# Tuning a minibinder against a Burkholderia AraC effector-binding domain

The target is an AraC effector-binding domain-containing protein from Burkholderia.

Target sequence: MTEYRVEIRQARAIDVLAVDHVGPYPEINRAFDTLSAWIGERGLFGPETQCIGIFHDDPHTTPAEQLHAQACFALGPATASINVTPPVTHAAIAGGEHAVLVHRGPYADLQQAYDWLYGTWLPNSGRESADAPPFELYLNSPADTQPADLVTEIHVPLR

Starting binder: KLSLPELQRRLFRFLREGGDPDGFEELLKEAPNEEDKEILRKIYEKISWIFEAIRERSRRFRR

Folding the sequences together gives this model.
């Protein structure tokens, strides 16, 4: 039986640059490719860059070809001031309390963690989710990390 | 000598093309001072980390 742990953290708002992805969630890497190229050709990467995925729709209730997600990079405090061109847009992750699950394992297993968060933890927590989507913060890279050792924070903003 | 934004653009292109540590050391010689070199080293590490993540996801769908 997999055992998940959730911490409630006070989070600051995060401004990001984003590229929208509509379609099966495993294919979000195409949006990350587009966004990283846009940022890199303009010399905008920095040591504080964070990689974030925002997932707007529940795969259990939305057909795969209609799922909406956003590939995102946070580039530090000036992110909101950067002038963008399509397909790159501005987005913001709301501050406040977040339920945070630290997931260890392949990205393919993340849906099970969401199912438990929304189906088990949240109903028994005494809390309600905010009117904001969950998002994923990637703490390490598959470049030098085996799938079983990947670490991803799942954030559910709370009311 | 090249500005830090231009060096970052060259670094991004270099890494996108599969660059190695020796090529990065040559790029560092274009920086005008040690402060810019240190900033560029930190950016190199971050971009390499991001690119390897993206490359690994792309390999999964092999075309």

All structures and outcomes here are computed predictions, untested by experiment.

## 1. Glu52Ala

Problem: Glu52, in the binder's third helix, rests against target Ala143. What happens when it shrinks to alanine?

Solution: Predicted binding is essentially unchanged, so the starting design remains the parent. Ala52 touches target Pro142 and Ala143, suggesting that this contact needs no charge.

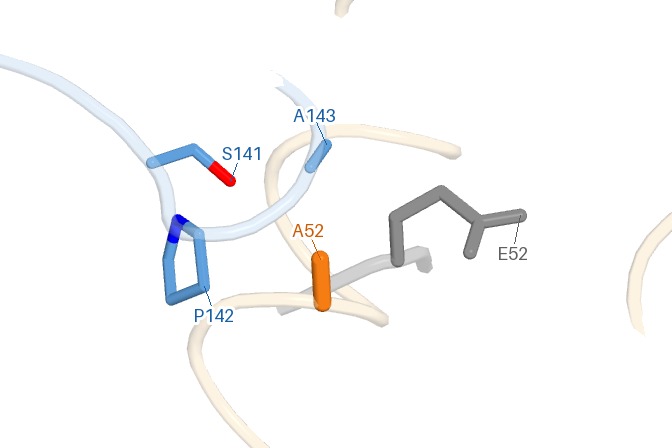
Glu52Ala beside target Pro142 and Ala143, with the old side chain gray, the new one orange and target residues blue. The close-ups each come from a single predicted structure, whose polar contacts are dashed; the description keeps to bonds found in a majority of the models.

## 2. Phe12Leu, Ala53Arg and Arg63Trp

Problem: Phe12, in the binder's first helix, covers target Ser36, Ala37, Gly40 and Phe45. Binder Ala53 grazes target Ser141 and Pro142, while Arg63, in the binder's tail, has no lasting partner. How does changing all three play out?

Solution: The variant ranks lower and is dropped. It has no reliable placement on the target. A smaller side chain at 12 or a charge at 53 could be responsible, but the effects cannot be separated.

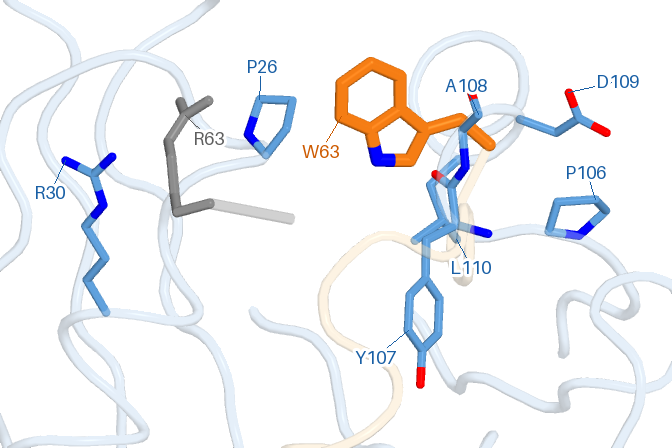
Arg63Trp, with the variant overlaid on the parent's pose, and target residues including Pro26, Tyr107 and Ala108.

## 3. Ala53Ile

Problem: Binder Ala53 only just reaches target Ser141 and Pro142. What does a larger, branched hydrocarbon do here?

Solution: Predicted binding is stronger, and this variant becomes the parent. Ile53 nestles against target Tyr107, Tyr138 and Ser141, probably filling space that alanine left beside the aromatic rings. Binder Trp49 also gains a hydrogen bond to target Asp144.

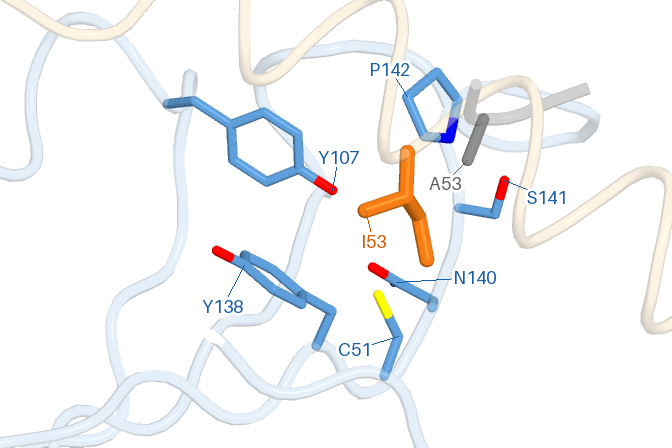
Ala53Ile among target Tyr107, Tyr138 and Ser141.

## 4. Ile54Tyr, Ser58Ile and Arg60Gln

Problem: Binder Ile54 touches target Asn29 and Phe32, binder Ser58 meets the same asparagine, and binder Arg60 lies against target Tyr107 and Ala108. What follows from replacing them together?

Solution: The modelled interaction gets weaker, so the parent stays. Tyr54 hydrogen-bonds to target Asp33, Ile58 adds target Pro26 and Ile28, and Gln60 keeps arginine's neighbors. However, binder Arg57 loses its hydrogen bond to target Tyr138, which may be part of the cost.

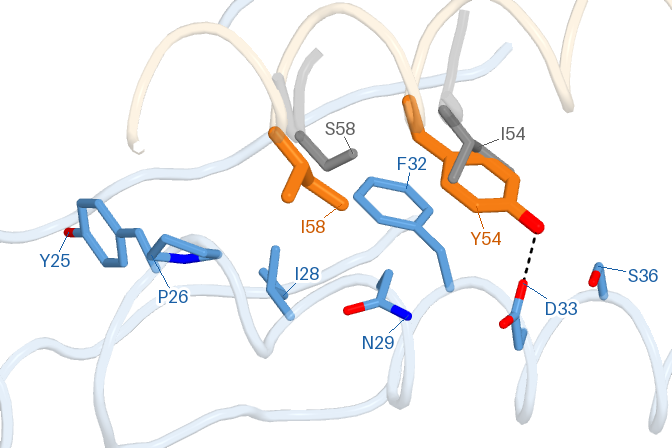
Ile54Tyr and Ser58Ile with target Pro26, Asn29, Phe32 and Asp33.

## 5. Ile53Lys

Problem: Binder Ile53 sits against target Tyr107, Tyr138 and Ser141. How does a long, positively charged lysine compare?

Solution: Predicted binding is sharply reduced, and isoleucine is kept. No dependable bound arrangement emerges. Burying a charge beside the tyrosines likely costs more than the site can repay.

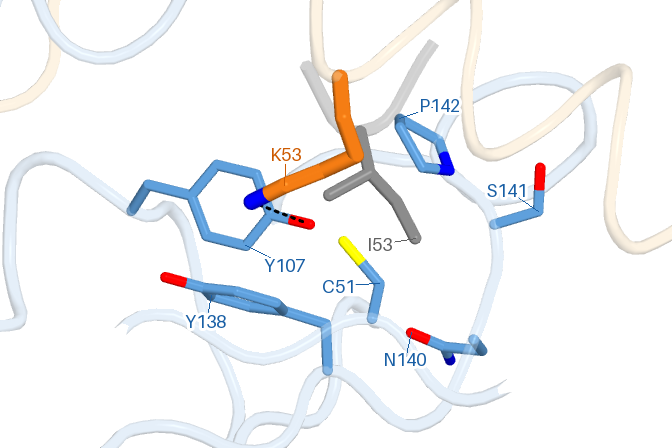
Ile53Lys shown with target Tyr107, Tyr138 and Ser141.

## 6. Gln8Asn

Problem: Gln8, in the binder's first helix, leans on Gly43 in a target loop. Does shortening it by one carbon matter?

Solution: The variant ranks far higher and takes over as parent. Asn8 keeps that contact and adds hydrogen bonds to the backbone of target Gly43 and Phe45. The shorter side chain seems to hold its amide at a suitable distance from the loop.

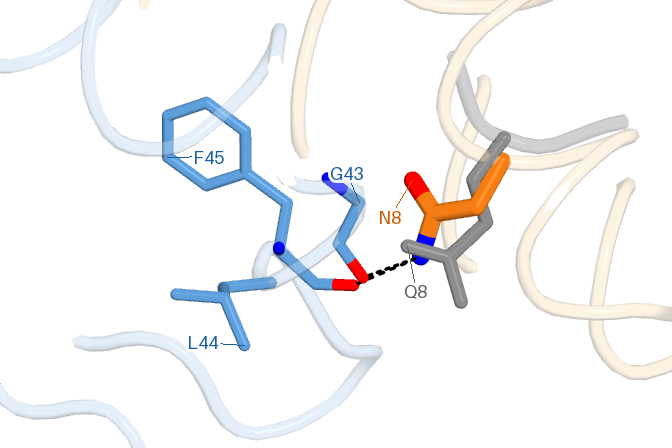
Gln8Asn next to target Gly43, Leu44 and Phe45.

## 7. Arg13His

Problem: Binder Arg13 brushes target Glu41. What is the effect of a shorter, mostly neutral histidine?

Solution: The ranking hardly moves, and the parent is retained. His13 is just as loosely engaged with the glutamate, so this position probably contributes little.

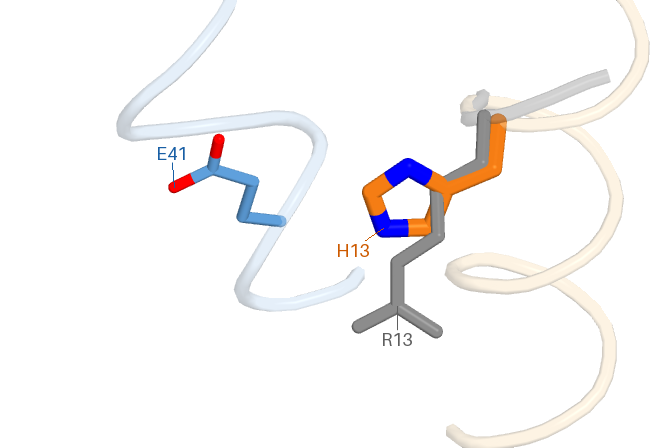
Arg13His near target Glu41.

## 8. Phe12Trp

Problem: Binder Phe12 lies across target Ser36, Ala37, Gly40 and Phe45. How does a bigger ring system fare?

Solution: Predicted binding stays about level, so Phe12 remains. Trp12 keeps those contacts and also reaches target Glu41. The small residues on this target helix appear to form a shallow surface that suits either aromatic side chain.

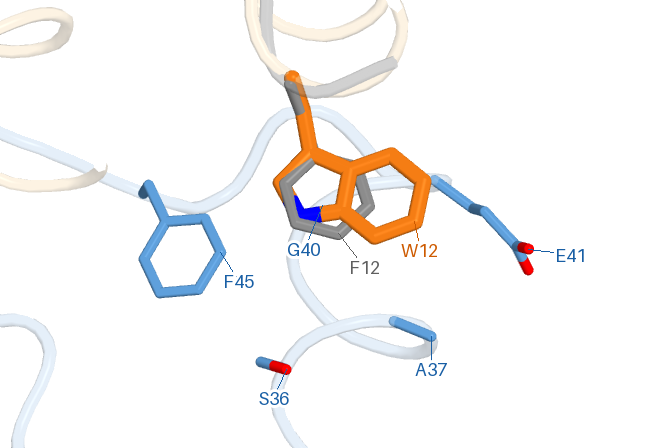
Phe12Trp with target Ser36, Ala37, Gly40, Glu41 and Phe45.

## 9. Ile53Glu

Problem: Binder Ile53 contacts target Tyr107, Tyr138 and Ser141. How does this site respond to a negative charge?

Solution: The mutation is computed to be highly unfavorable and is discarded. Glu53 hydrogen-bonds to target Tyr107 and touches Pro142, but leaves Tyr138. Binder Arg57 loses its salt bridge to target Glu136, and binder Arg60 loses contacts with the target's Tyr107 backbone and Ala108. Since both charges fare badly, the site probably prefers a nonpolar occupant.

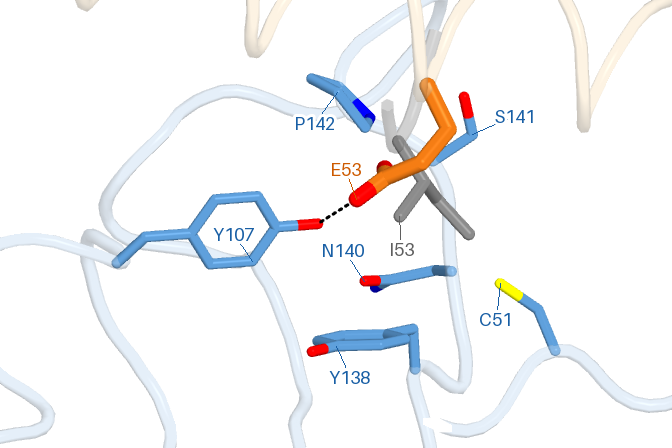
Ile53Glu among target Tyr107, Tyr138 and Pro142.

## 10. Glu52Trp

Problem: In the current parent, binder Glu52 touches target Pro142 and Ala143. What does a bulky tryptophan change?

Solution: The modelled interaction is about as strong as before, and Glu52 stays. Trp52 reaches target Thr145, Gln146 and Leu150 instead. Meanwhile, binder Trp49 and Ile53 lose contacts with target Ser141, as does binder Glu56 with target Pro142, so gains and losses may cancel.

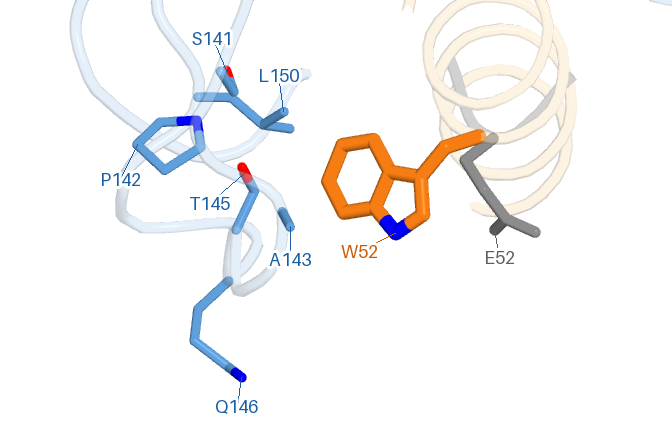
Glu52Trp with target Pro142, Ala143, Thr145, Gln146 and Leu150.

## 11. Ile43Leu, Phe61Ser and Arg62Ala

Problem: Binder Ile43 rests on target Gly46 and Pro47. In the binder's tail, Phe61 touches target Pro26 and Arg62 has no consistent contact. What do these mutations do together?

Solution: Predicted binding is improved, and all three pass into the new parent. Leu43 keeps the same neighbors, Ser61 only skims target Pro26, and Ala62 remains unengaged. Binder Lys46 gains contact with target Pro47, while binder Arg60 eases away from target Tyr107 and Ala108. A better fit around the Pro47 loop is plausible, but no single mutation can be credited.

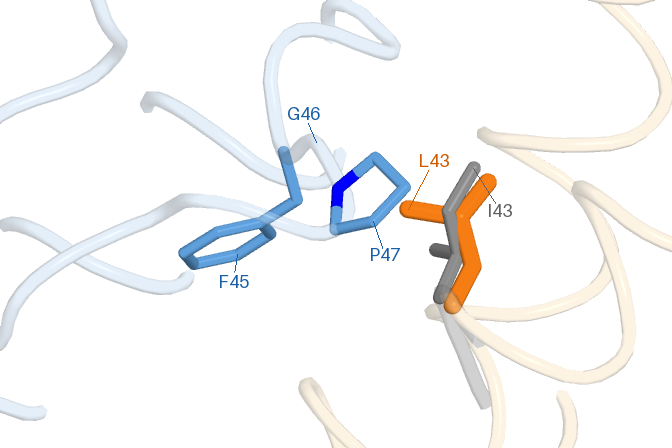
Ile43Leu beside target Phe45, Gly46 and Pro47.

## 12. Arg16Lys, Trp49Lys and Phe51Leu

Problem: Binder Arg16 forms a salt bridge with target Glu41. Binder Trp49 lies along target Asn140, Ser141 and Asp144, hydrogen-bonding to the last two, and binder Phe51 grazes target Ser36. What comes of swapping all three?

Solution: The variant ranks alongside the parent and is not adopted. Lys16 pairs with target Asp33 instead, and Lys49 with target Asp144. Leu51 makes no lasting contact, and binder Ile53 loses touch with target Tyr107. The new salt bridges may offset what is lost.

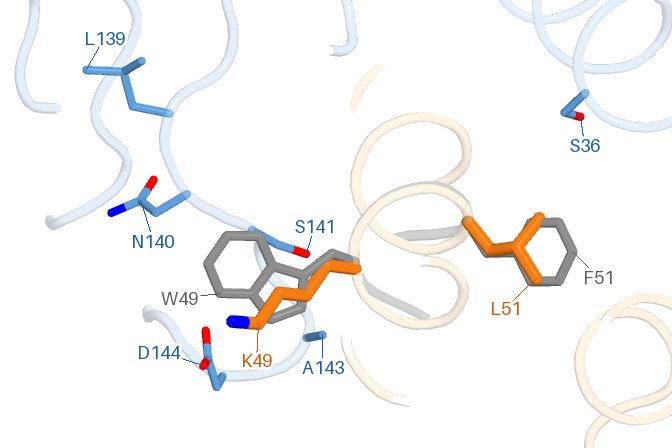
Trp49Lys and Phe51Leu with target Ser36, Ser141 and Asp144.

## 13. Trp49Lys

Problem: What if only binder Trp49 changes, at its site against target Asn140, Ser141 and Asp144?

Solution: Predicted binding is again about the same, and Trp49 is retained. Lys49 preserves the packing and backbone hydrogen bond with target Ser141 and forms a salt bridge to target Asp144. The large ring seems dispensable when those partners stay engaged.

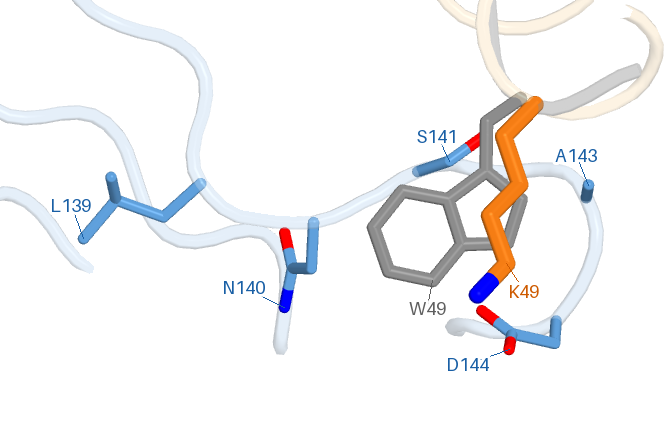
Trp49Lys near target Asn140, Ser141 and Asp144.

## 14. Arg60Ile

Problem: Binder Arg60 now makes only glancing contact with target Pro26, Tyr107 and Leu110. Does a hydrophobic replacement make a difference?

Solution: The mutation is computed to be roughly neutral and is left out. Ile60 settles against target Tyr107 and Ala108, but contact from the binder's tail may be too peripheral to matter.

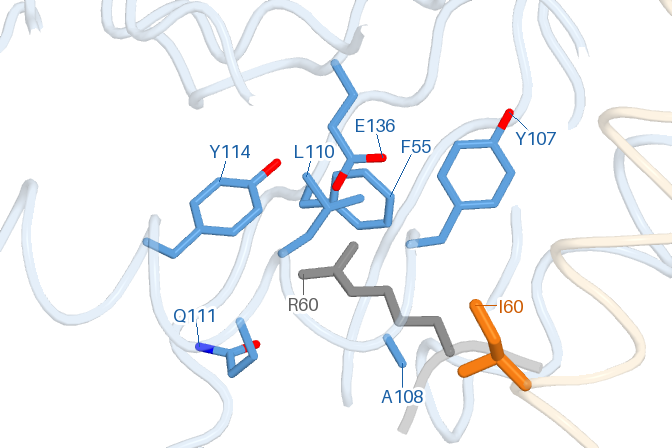
Arg60Ile with target Tyr107, Ala108 and Leu110.

## 15. Leu43Arg, Ile47Glu and Glu56Lys

Problem: Along the binder's third helix, Leu43 meets target Gly46 and Pro47, Ile47 meets target Phe45, and Glu56 meets target Tyr107 and Pro142. What happens with two added charges and one reversed?

Solution: The variant ranks far lower and is set aside. Its position on the target is uncertain. Putting charges into two nonpolar contacts is a likely cause, though the reversal at 56 could also contribute.

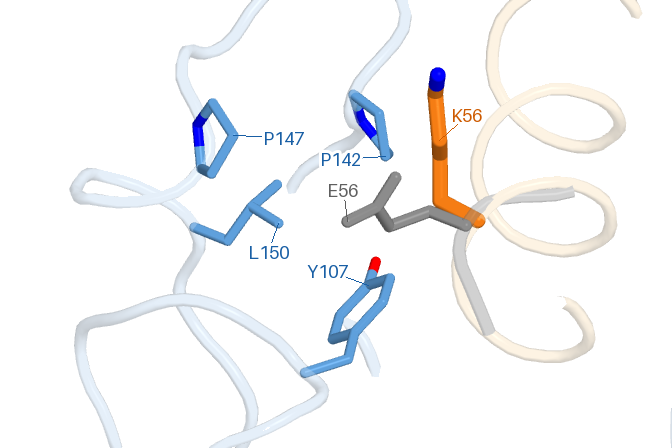
Glu56Lys shown with target Tyr107, Pro142, Pro147 and Leu150.

## 16. Asn8Arg

Problem: Binder Asn8 fits against target Gly43 and hydrogen-bonds to the target backbone at Gly43 and Phe45. How does arginine, a longer hydrogen-bond donor, compare?

Solution: Predicted binding is much weaker, so Asn8 stays. Arg8 bonds to the same backbone positions but loses the close packing, while binder Arg63 picks up target Pro59. These contacts do not fully explain so large a drop, though arginine's length or charge may suit the loop poorly.

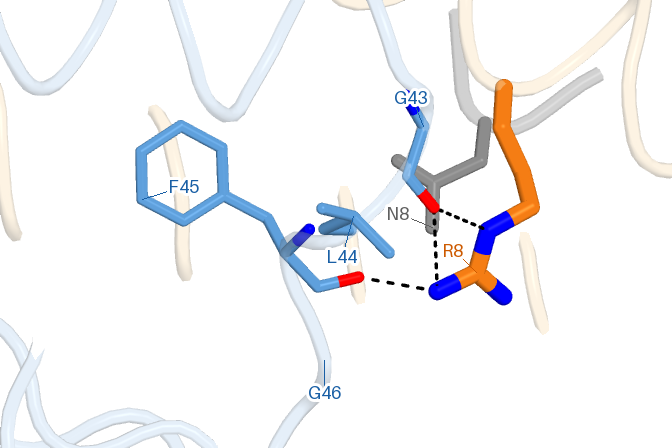
Asn8Arg beside target Gly43, Phe45 and Gly46.

## The final design

Variant 11 is the best overall, carrying Gln8Asn, Ile43Leu, Ala53Ile, Phe61Ser and Arg62Ala. It ranks far above the starting binder, and its interface is predicted with confidence.

Final sequence: KLSLPELNRRLFRFLREGGDPDGFEELLKEAPNEEDKEILRKLYEKISWIFEIIRERSRRSAR

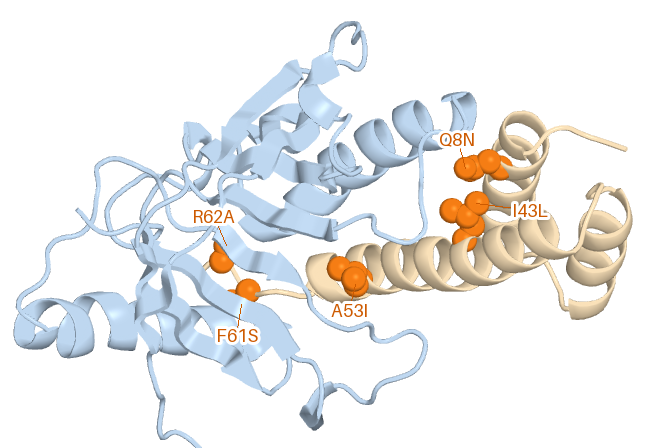
The final complex, with the target pale blue, the binder pale orange and side chains that differ from the start as orange spheres.

## What this target wants from a binder

The predictions are clearest at two binder positions. At 8, they favor asparagine, which both packs against the target's Gly43 loop and hydrogen-bonds to its backbone; glutamine and arginine each manage only one of these. At 53, they favor nonpolar isoleucine against target Tyr107 and Tyr138.

The favored designs also keep an aromatic residue at 12 and hydrophobic residues at 43, 47 and 50, around target Phase45 and Pro47. Binder Ile54 covers target Phe32, and binder Arg57 pairs with target Glu136 and Tyr138. Of these, only position 12 is varied alone, so the other preferences are less certain. Position 49 accepts tryptophan or lysine, both engaging target Ser141 and Asp144, while 13, 52 and 60 tolerate the single mutations tried.

The predictions argue against a charge at 53, arginine at 8 and, more tentatively, charges at 43 and 47. Extra bulk at 12 or 52 brings new contacts but no expected gain in binding.